Tuning a minibinder against a DUF3887 domain-containing protein from Rhodobacterales

The chemical problem at this site is how to cover a largely polar surface without paying too much for the water displaced. The target offers a helical stretch where lysine, serine, glutamine and asparagine mix with small alanines, flanked by loops carrying a proline, a phenylalanine and positive charges. A binder has to find partners for the polar groups it buries while making use of the greasy surface available.

The target is a DUF3887 domain-containing protein from Rhodobacterales, possibly just one domain of it: MSRILVFLACTLFPGVLHAEIPLFKTHQDYVDFVDSKVMSRDFIPLIKQLGGDDEYTDAQLKSTNAQLLNVMPFDFTGTELIKNVRLSASFTQEMRVFWNAKSSYVYFYSLLHHREDGVVVLKFNLNTNSDKIFEKF

The starting binder has 89 residues: SKLEELKDKLVDILEEIYDFASGQDFNASFYKMILKILQNFQEDIYEIMGSGDSEEEKIKYLKTLIKNAKLLKEFLEENAEEFLPKEEQ

Nobody has measured binding here; all structures and effects come from a structure prediction model. The binder faces the target with its second and third helices and the loop between them. Each round mutates the best design so far, called the reference, and is judged against it.

1. F75S is predicted to weaken binding. In the starting design, Phe75 on the binder's third helix rests against the target's Lys62 and Ser63, and with serine there the model cannot place the binder reliably. Losing the ring's contact surface may be more than this particular interface can absorb. The starting design remains the reference.

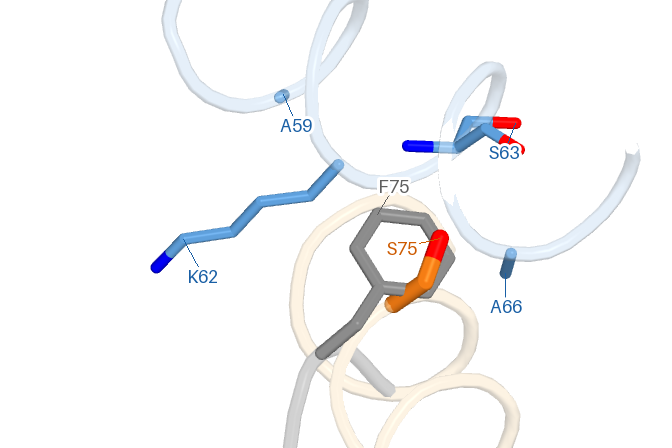
F75S beside target Ala59, Lys62, Ser63 and Ala66, with the old side chain in gray, the new one in orange and target residues in blue. Throughout, dashed lines are the polar contacts of just the one model drawn; only those that persist from model to model count as bonds in the text.

2. With E47V, predicted binding weakens. Glu47, on the binder's second helix, only grazes the target's Met1, yet the valine variant has no dependable docked position. So faint a contact does not explain the result, though trading a charged, helix-friendly residue for a greasy, beta-branched one could matter. Glu47 stays.

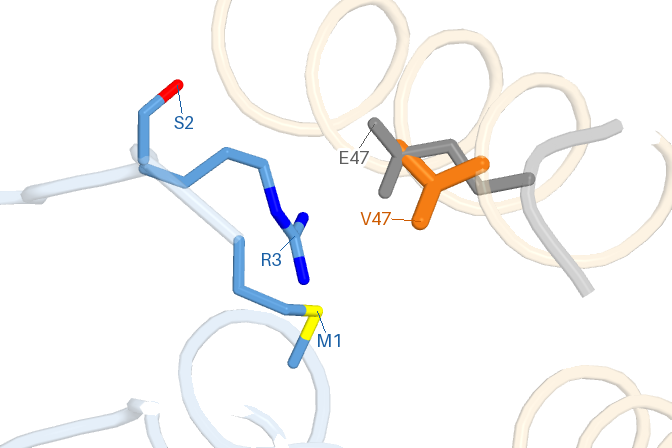
E47V with the target's Met1, Ser2 and Arg3.

3. D44R is also expected to weaken binding. The binder's Asp44, on the second helix, lightly touches the target's Arg3 and Pro73. Arginine leaves the docking uncertain, plausibly because it removes a negative charge near Arg3 and puts a bulky positive group in its place. The mutation is dropped.

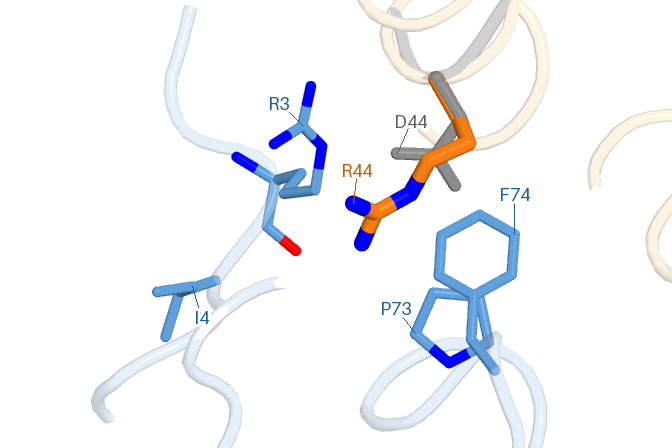
D44R overlaid on the earlier design's pose, with target Arg3, Ile4, Pro73 and Phe74.

4. Next is M33F, for which the model predicts weaker binding. Met33, on the binder's second helix, lies against the target's Gln67, whereas the phenylalanine variant yields no trustworthy complex. A flexible methionine can presumably mold itself to a glutamine in a way that a rigid ring cannot. The reference is unchanged.

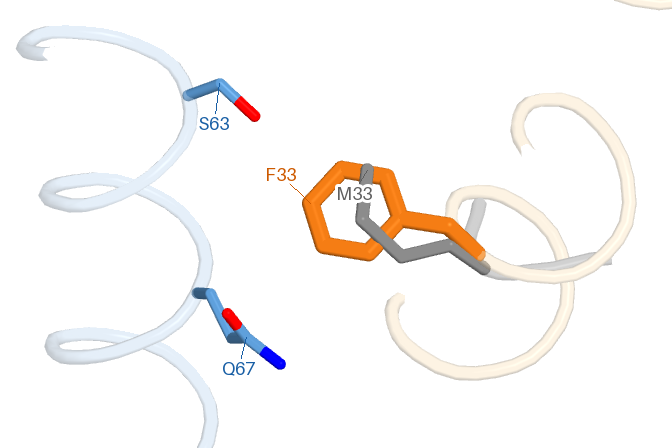
M33F near the target's Ser63 and Gln67.

5. N68E is predicted to weaken binding. From the third helix, the binder's Asn68 hydrogen bonds to the backbone of target Pro73. An asparagine amide can donate a hydrogen to a backbone carbonyl, while glutamate is longer and normally can only accept one. That mismatch may be why the variant cannot be docked with confidence, and Asn68 is kept.

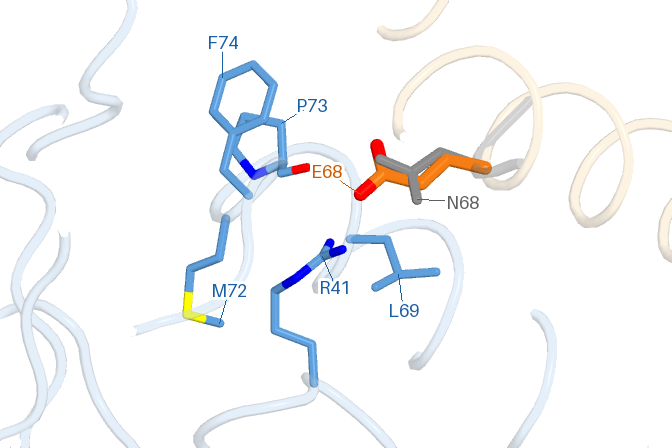
N68E superimposed on the earlier design's pose, with target Arg41, Leu69, Met72, Pro73 and Phe74.

6. E47W lowers the predicted binding strength. Tryptophan offers far more surface than the binder's Glu47, which just brushes target Met1, but no convincing bound arrangement emerges. A small and a large hydrophobic residue have now both lost out here, which suggests that the charge or polarity of glutamate matters more than size. Glu47 stays again.

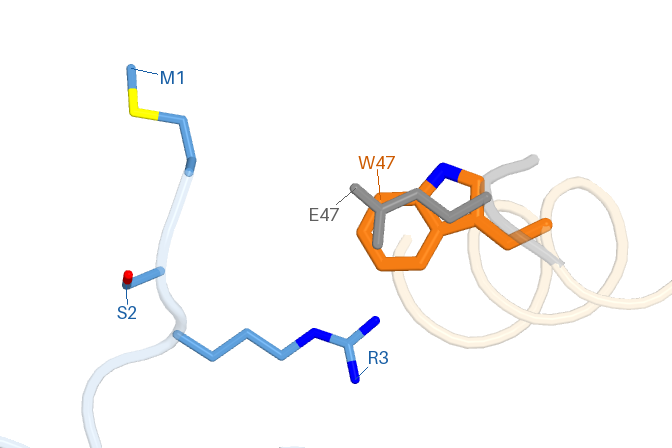
E47W alongside target Met1, Ser2 and Arg3.

7. I37M and L71A together are predicted to strengthen binding greatly. On the binder's second helix, Ile37 sits against target Asn70 and makes a backbone hydrogen bond with it. Met37 keeps both interactions and also reaches the target's Ala66 and Gln67, as suits a longer, unbranched chain lying along a helix. Binder position 71, on the third helix, only skims target Leu69 as either leucine or alanine. The new contacts point toward methionine, but neither mutation is tested alone, so the gain belongs to the pair. This double mutant becomes the reference.

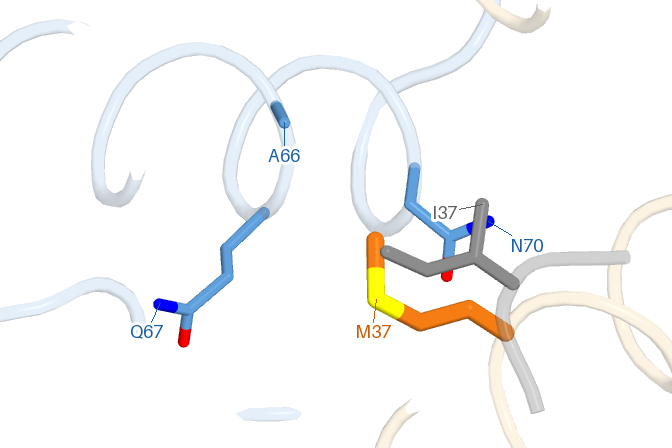
I37M with the target's Ala66, Gln67 and Asn70.

8. D44N is predicted to weaken binding. In the current reference, the binder's Asp44 makes only glancing contact with target Pro73, and Asn44 grazes both Pro73 and Asn70. These contacts hardly account for a loss. Since asparagine keeps the shape and removes the charge, this round and D44R together suggest that the negative charge is useful. Asp44 is retained.

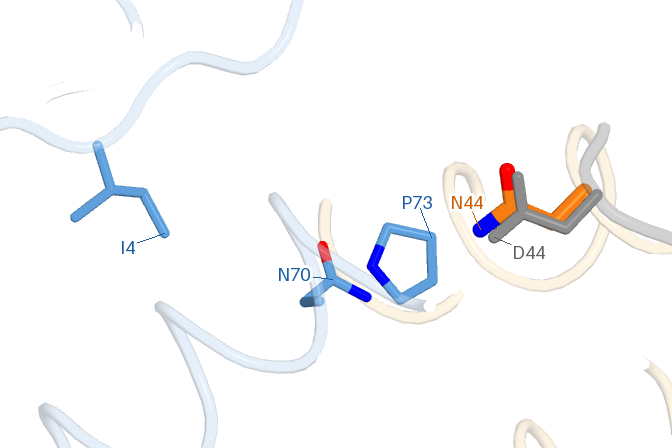
D44N next to target Ile4, Asn70 and Pro73.

9. For M33K, the prediction is much weaker binding. The binder's Met33 still leans on target Gln67 in the reference, and with lysine the model loses confidence in the complex. Lysine is similarly long and flexible, but its charged tip is costly to shield from water. Taken with M33F, this hints that the position needs a chain both pliable and uncharged, so methionine stays.

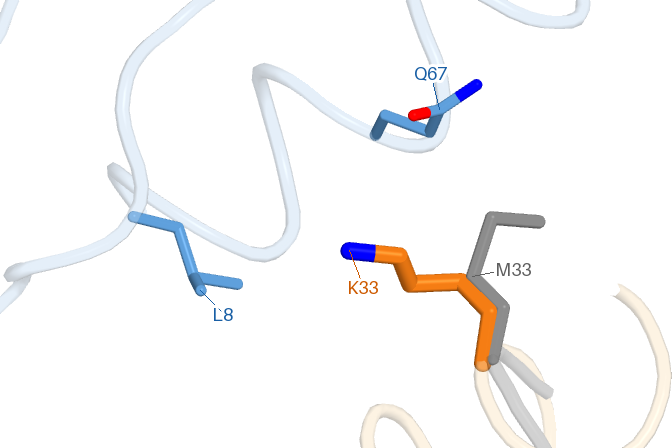
M33K placed on the earlier design's pose, with target Leu8 and Gln67.

10. L65G is expected to weaken binding sharply. Leu65, on the binder's third helix, joins Ile48, Tyr61 and Thr64 in packing around the target's Phe74. Glycine removes that side chain and tends to loosen a helix, and either effect could explain why the variant has no reliable placement. It is discarded.

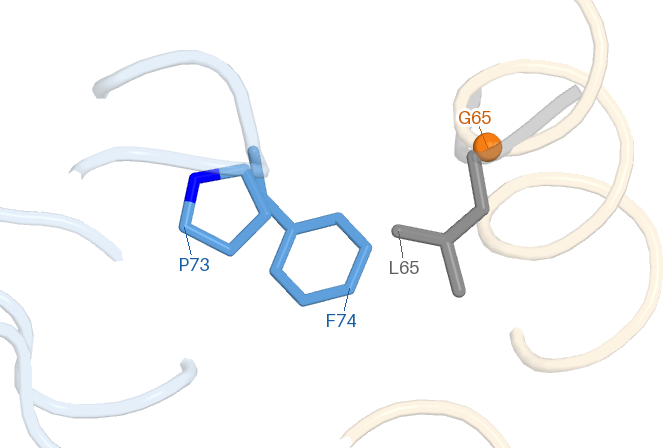
L65G mapped onto the earlier design's pose, with target Pro73 and Phe74.

11. Combining N40Q with N79L greatly weakens predicted binding. The binder's Asn40, on the second helix, packs against and hydrogen bonds to target Asn70, while Asn79, on the third, rests on target Ala59. The double mutant's docking is too uncertain to read new contacts from. Glutamine's extra carbon could misalign the hydrogen bond, or leucine could fit poorly at Ala59, and this round cannot separate the two. Both asparagines stay.

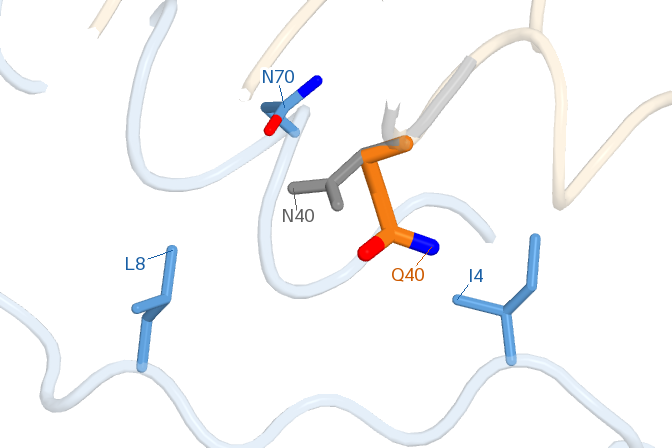
N40Q set on the earlier design's pose, with target Ile4, Leu8 and Asn70.

12. Y46F plus D53P is predicted to weaken binding by a wide margin. Position 46, on the binder's second helix, has no consistent target contact with either ring. Asp53, in the binder's loop, forms a salt bridge with target Lys102, and Pro53 has no lasting contact to replace it. The lost charge pair is the visible suspect, although proline may also reshape the loop and the missing tyrosine hydroxyl could affect the fold. Neither mutation is carried forward.

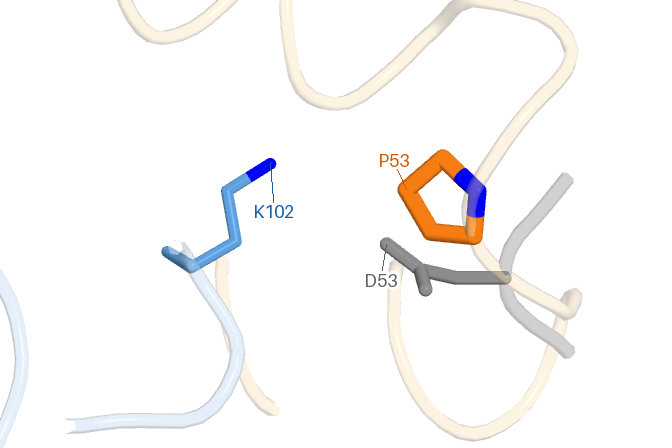
D53P and the target's Lys102.

13. M37A with F41I, both on the binder's second helix, gives far weaker predicted binding. In the reference, Met37 spans target Ala66, Gln67 and Asn70, and Phe41 just touches Asn70. The variant cannot be positioned with any certainty. Alanine is too short to cover the same surface, which fits a role for methionine, but replacing the ring at 41 could also disturb the binder's own packing. The reference stands.

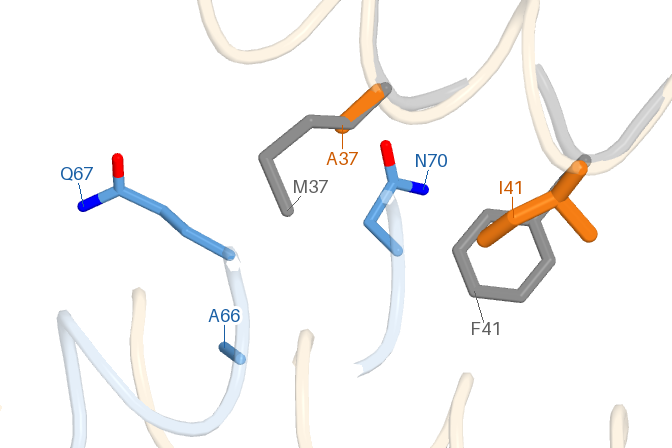
M37A and F41I overlaid on the earlier design's pose, with target Ala66, Gln67 and Asn70.

14. F75L leaves predicted binding essentially unchanged. The binder's Leu75 lies against target Lys62 and Ser63 just as Phe75 does, so an aromatic ring appears unnecessary for that contact. With nothing gained, the reference keeps phenylalanine.

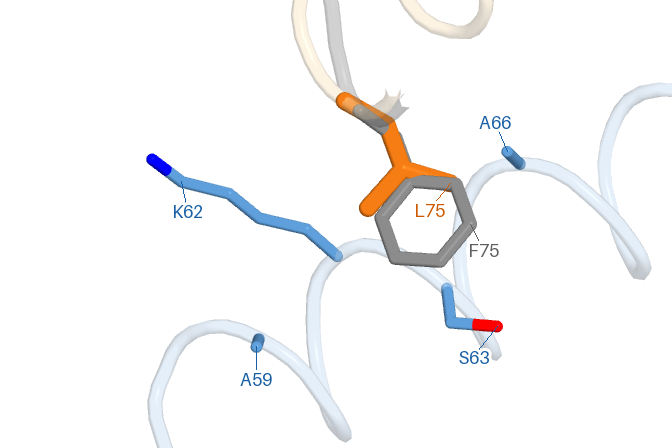
F75L among target Ala59, Lys62, Ser63 and Ala66.

15. F83Y is predicted to strengthen binding. Phe83, on the binder's third helix, has no persistent contact with the target, whereas Tyr83 just reaches target Ser63. The added hydroxyl lengthens the side chain and gives it a polar tip suited to a serine, though so light a touch is only a partial explanation. Tyr83 joins Met37 and Ala71 in the new reference.

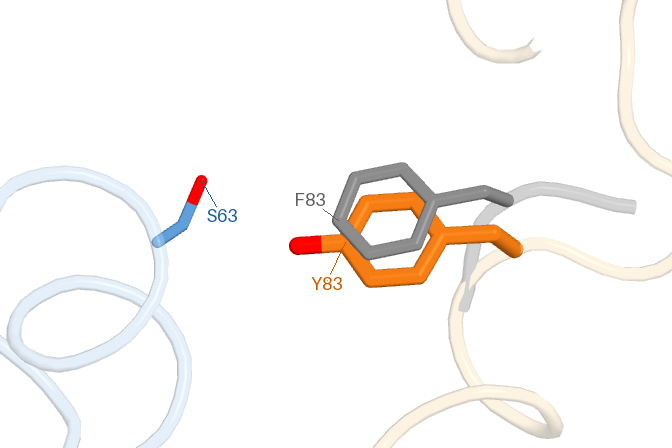
F83Y with the target's Ser63.

16. F75S, made on this reference, is predicted to strengthen binding. Where the binder's Phe75 covers target Lys62 and Ser63, Ser75 contacts only Lys62. Two neighbors in the binder gain hydrogen bonds: Tyr83 to target Ser63, and Asn79 to the backbone of target Ala59. The smaller side chain probably makes room for these polar groups to meet. In round 1 the same mutation had the opposite predicted effect, but that design lacked the tyrosine hydroxyl and the changes at 37 and 71, so the best residue here seems to depend on its surroundings. Ser75 is kept.

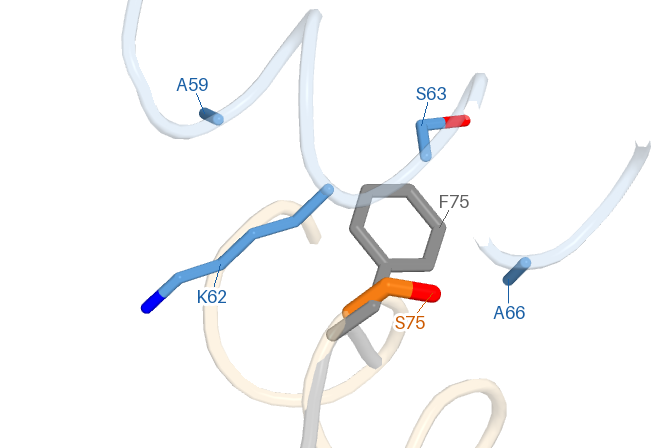
F75S with target Ala59, Lys62, Ser63 and Ala66.

The best design overall carries I37M, L71A, F75S and F83Y. It is predicted to bind far more strongly than the starting design, and its interface is modelled with confidence.

Its sequence is: SKLEELKDKLVDILEEIYDFASGQDFNASFYKMILKMLQNFQEDIYEIMGSGDSEEEKIKYLKTLIKNAKALKESLEENAEEYLPKEEQ

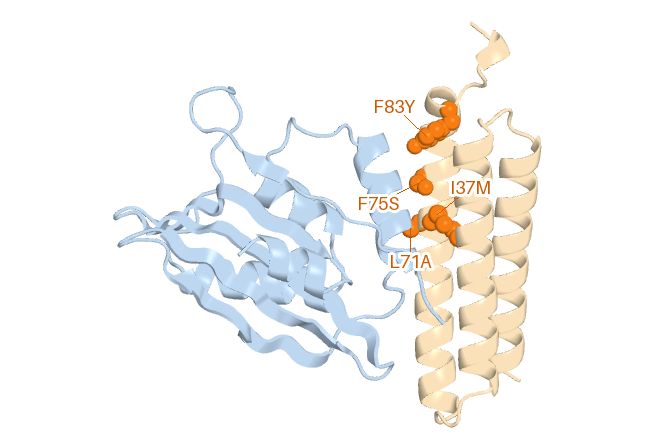
The final complex, with the target in pale blue, the binder in pale orange and side chains that differ from the start as orange spheres.

So what does this target want from a binder? The predictions favor hydrophobic cover for target Phe74, supplied by the binder's Ile48, Tyr61, Thr64 and Leu65, and flexible, uncharged methionines at 33 and 37 along target Gln67 and Asn70, with Leu72 on target Ala66. They favor short amides too: Asn40 for target Asn70, Asn68 for the Pro73 backbone and Asn79 for the Ala59 backbone. Acidic side chains meet the target's positive charges in the final model, with Asp44 paired to Arg3, Asp53 to Lys102, and Glu74 and Glu78 to Lys62. Near target Ser63, the preferred arrangement is a tyrosine at 83 together with a small serine at 75.

The predictions argue against a ring or a lysine at binder position 33, loss of the negative charge at 44, hydrophobic residues at 47, glycine at 65 and glutamate at 68. The losing changes at 37, 40, 41, 46, 53 and 79 come only in pairs, so those warnings are less specific. Serine at 75 is favored only with the other improvements already in place.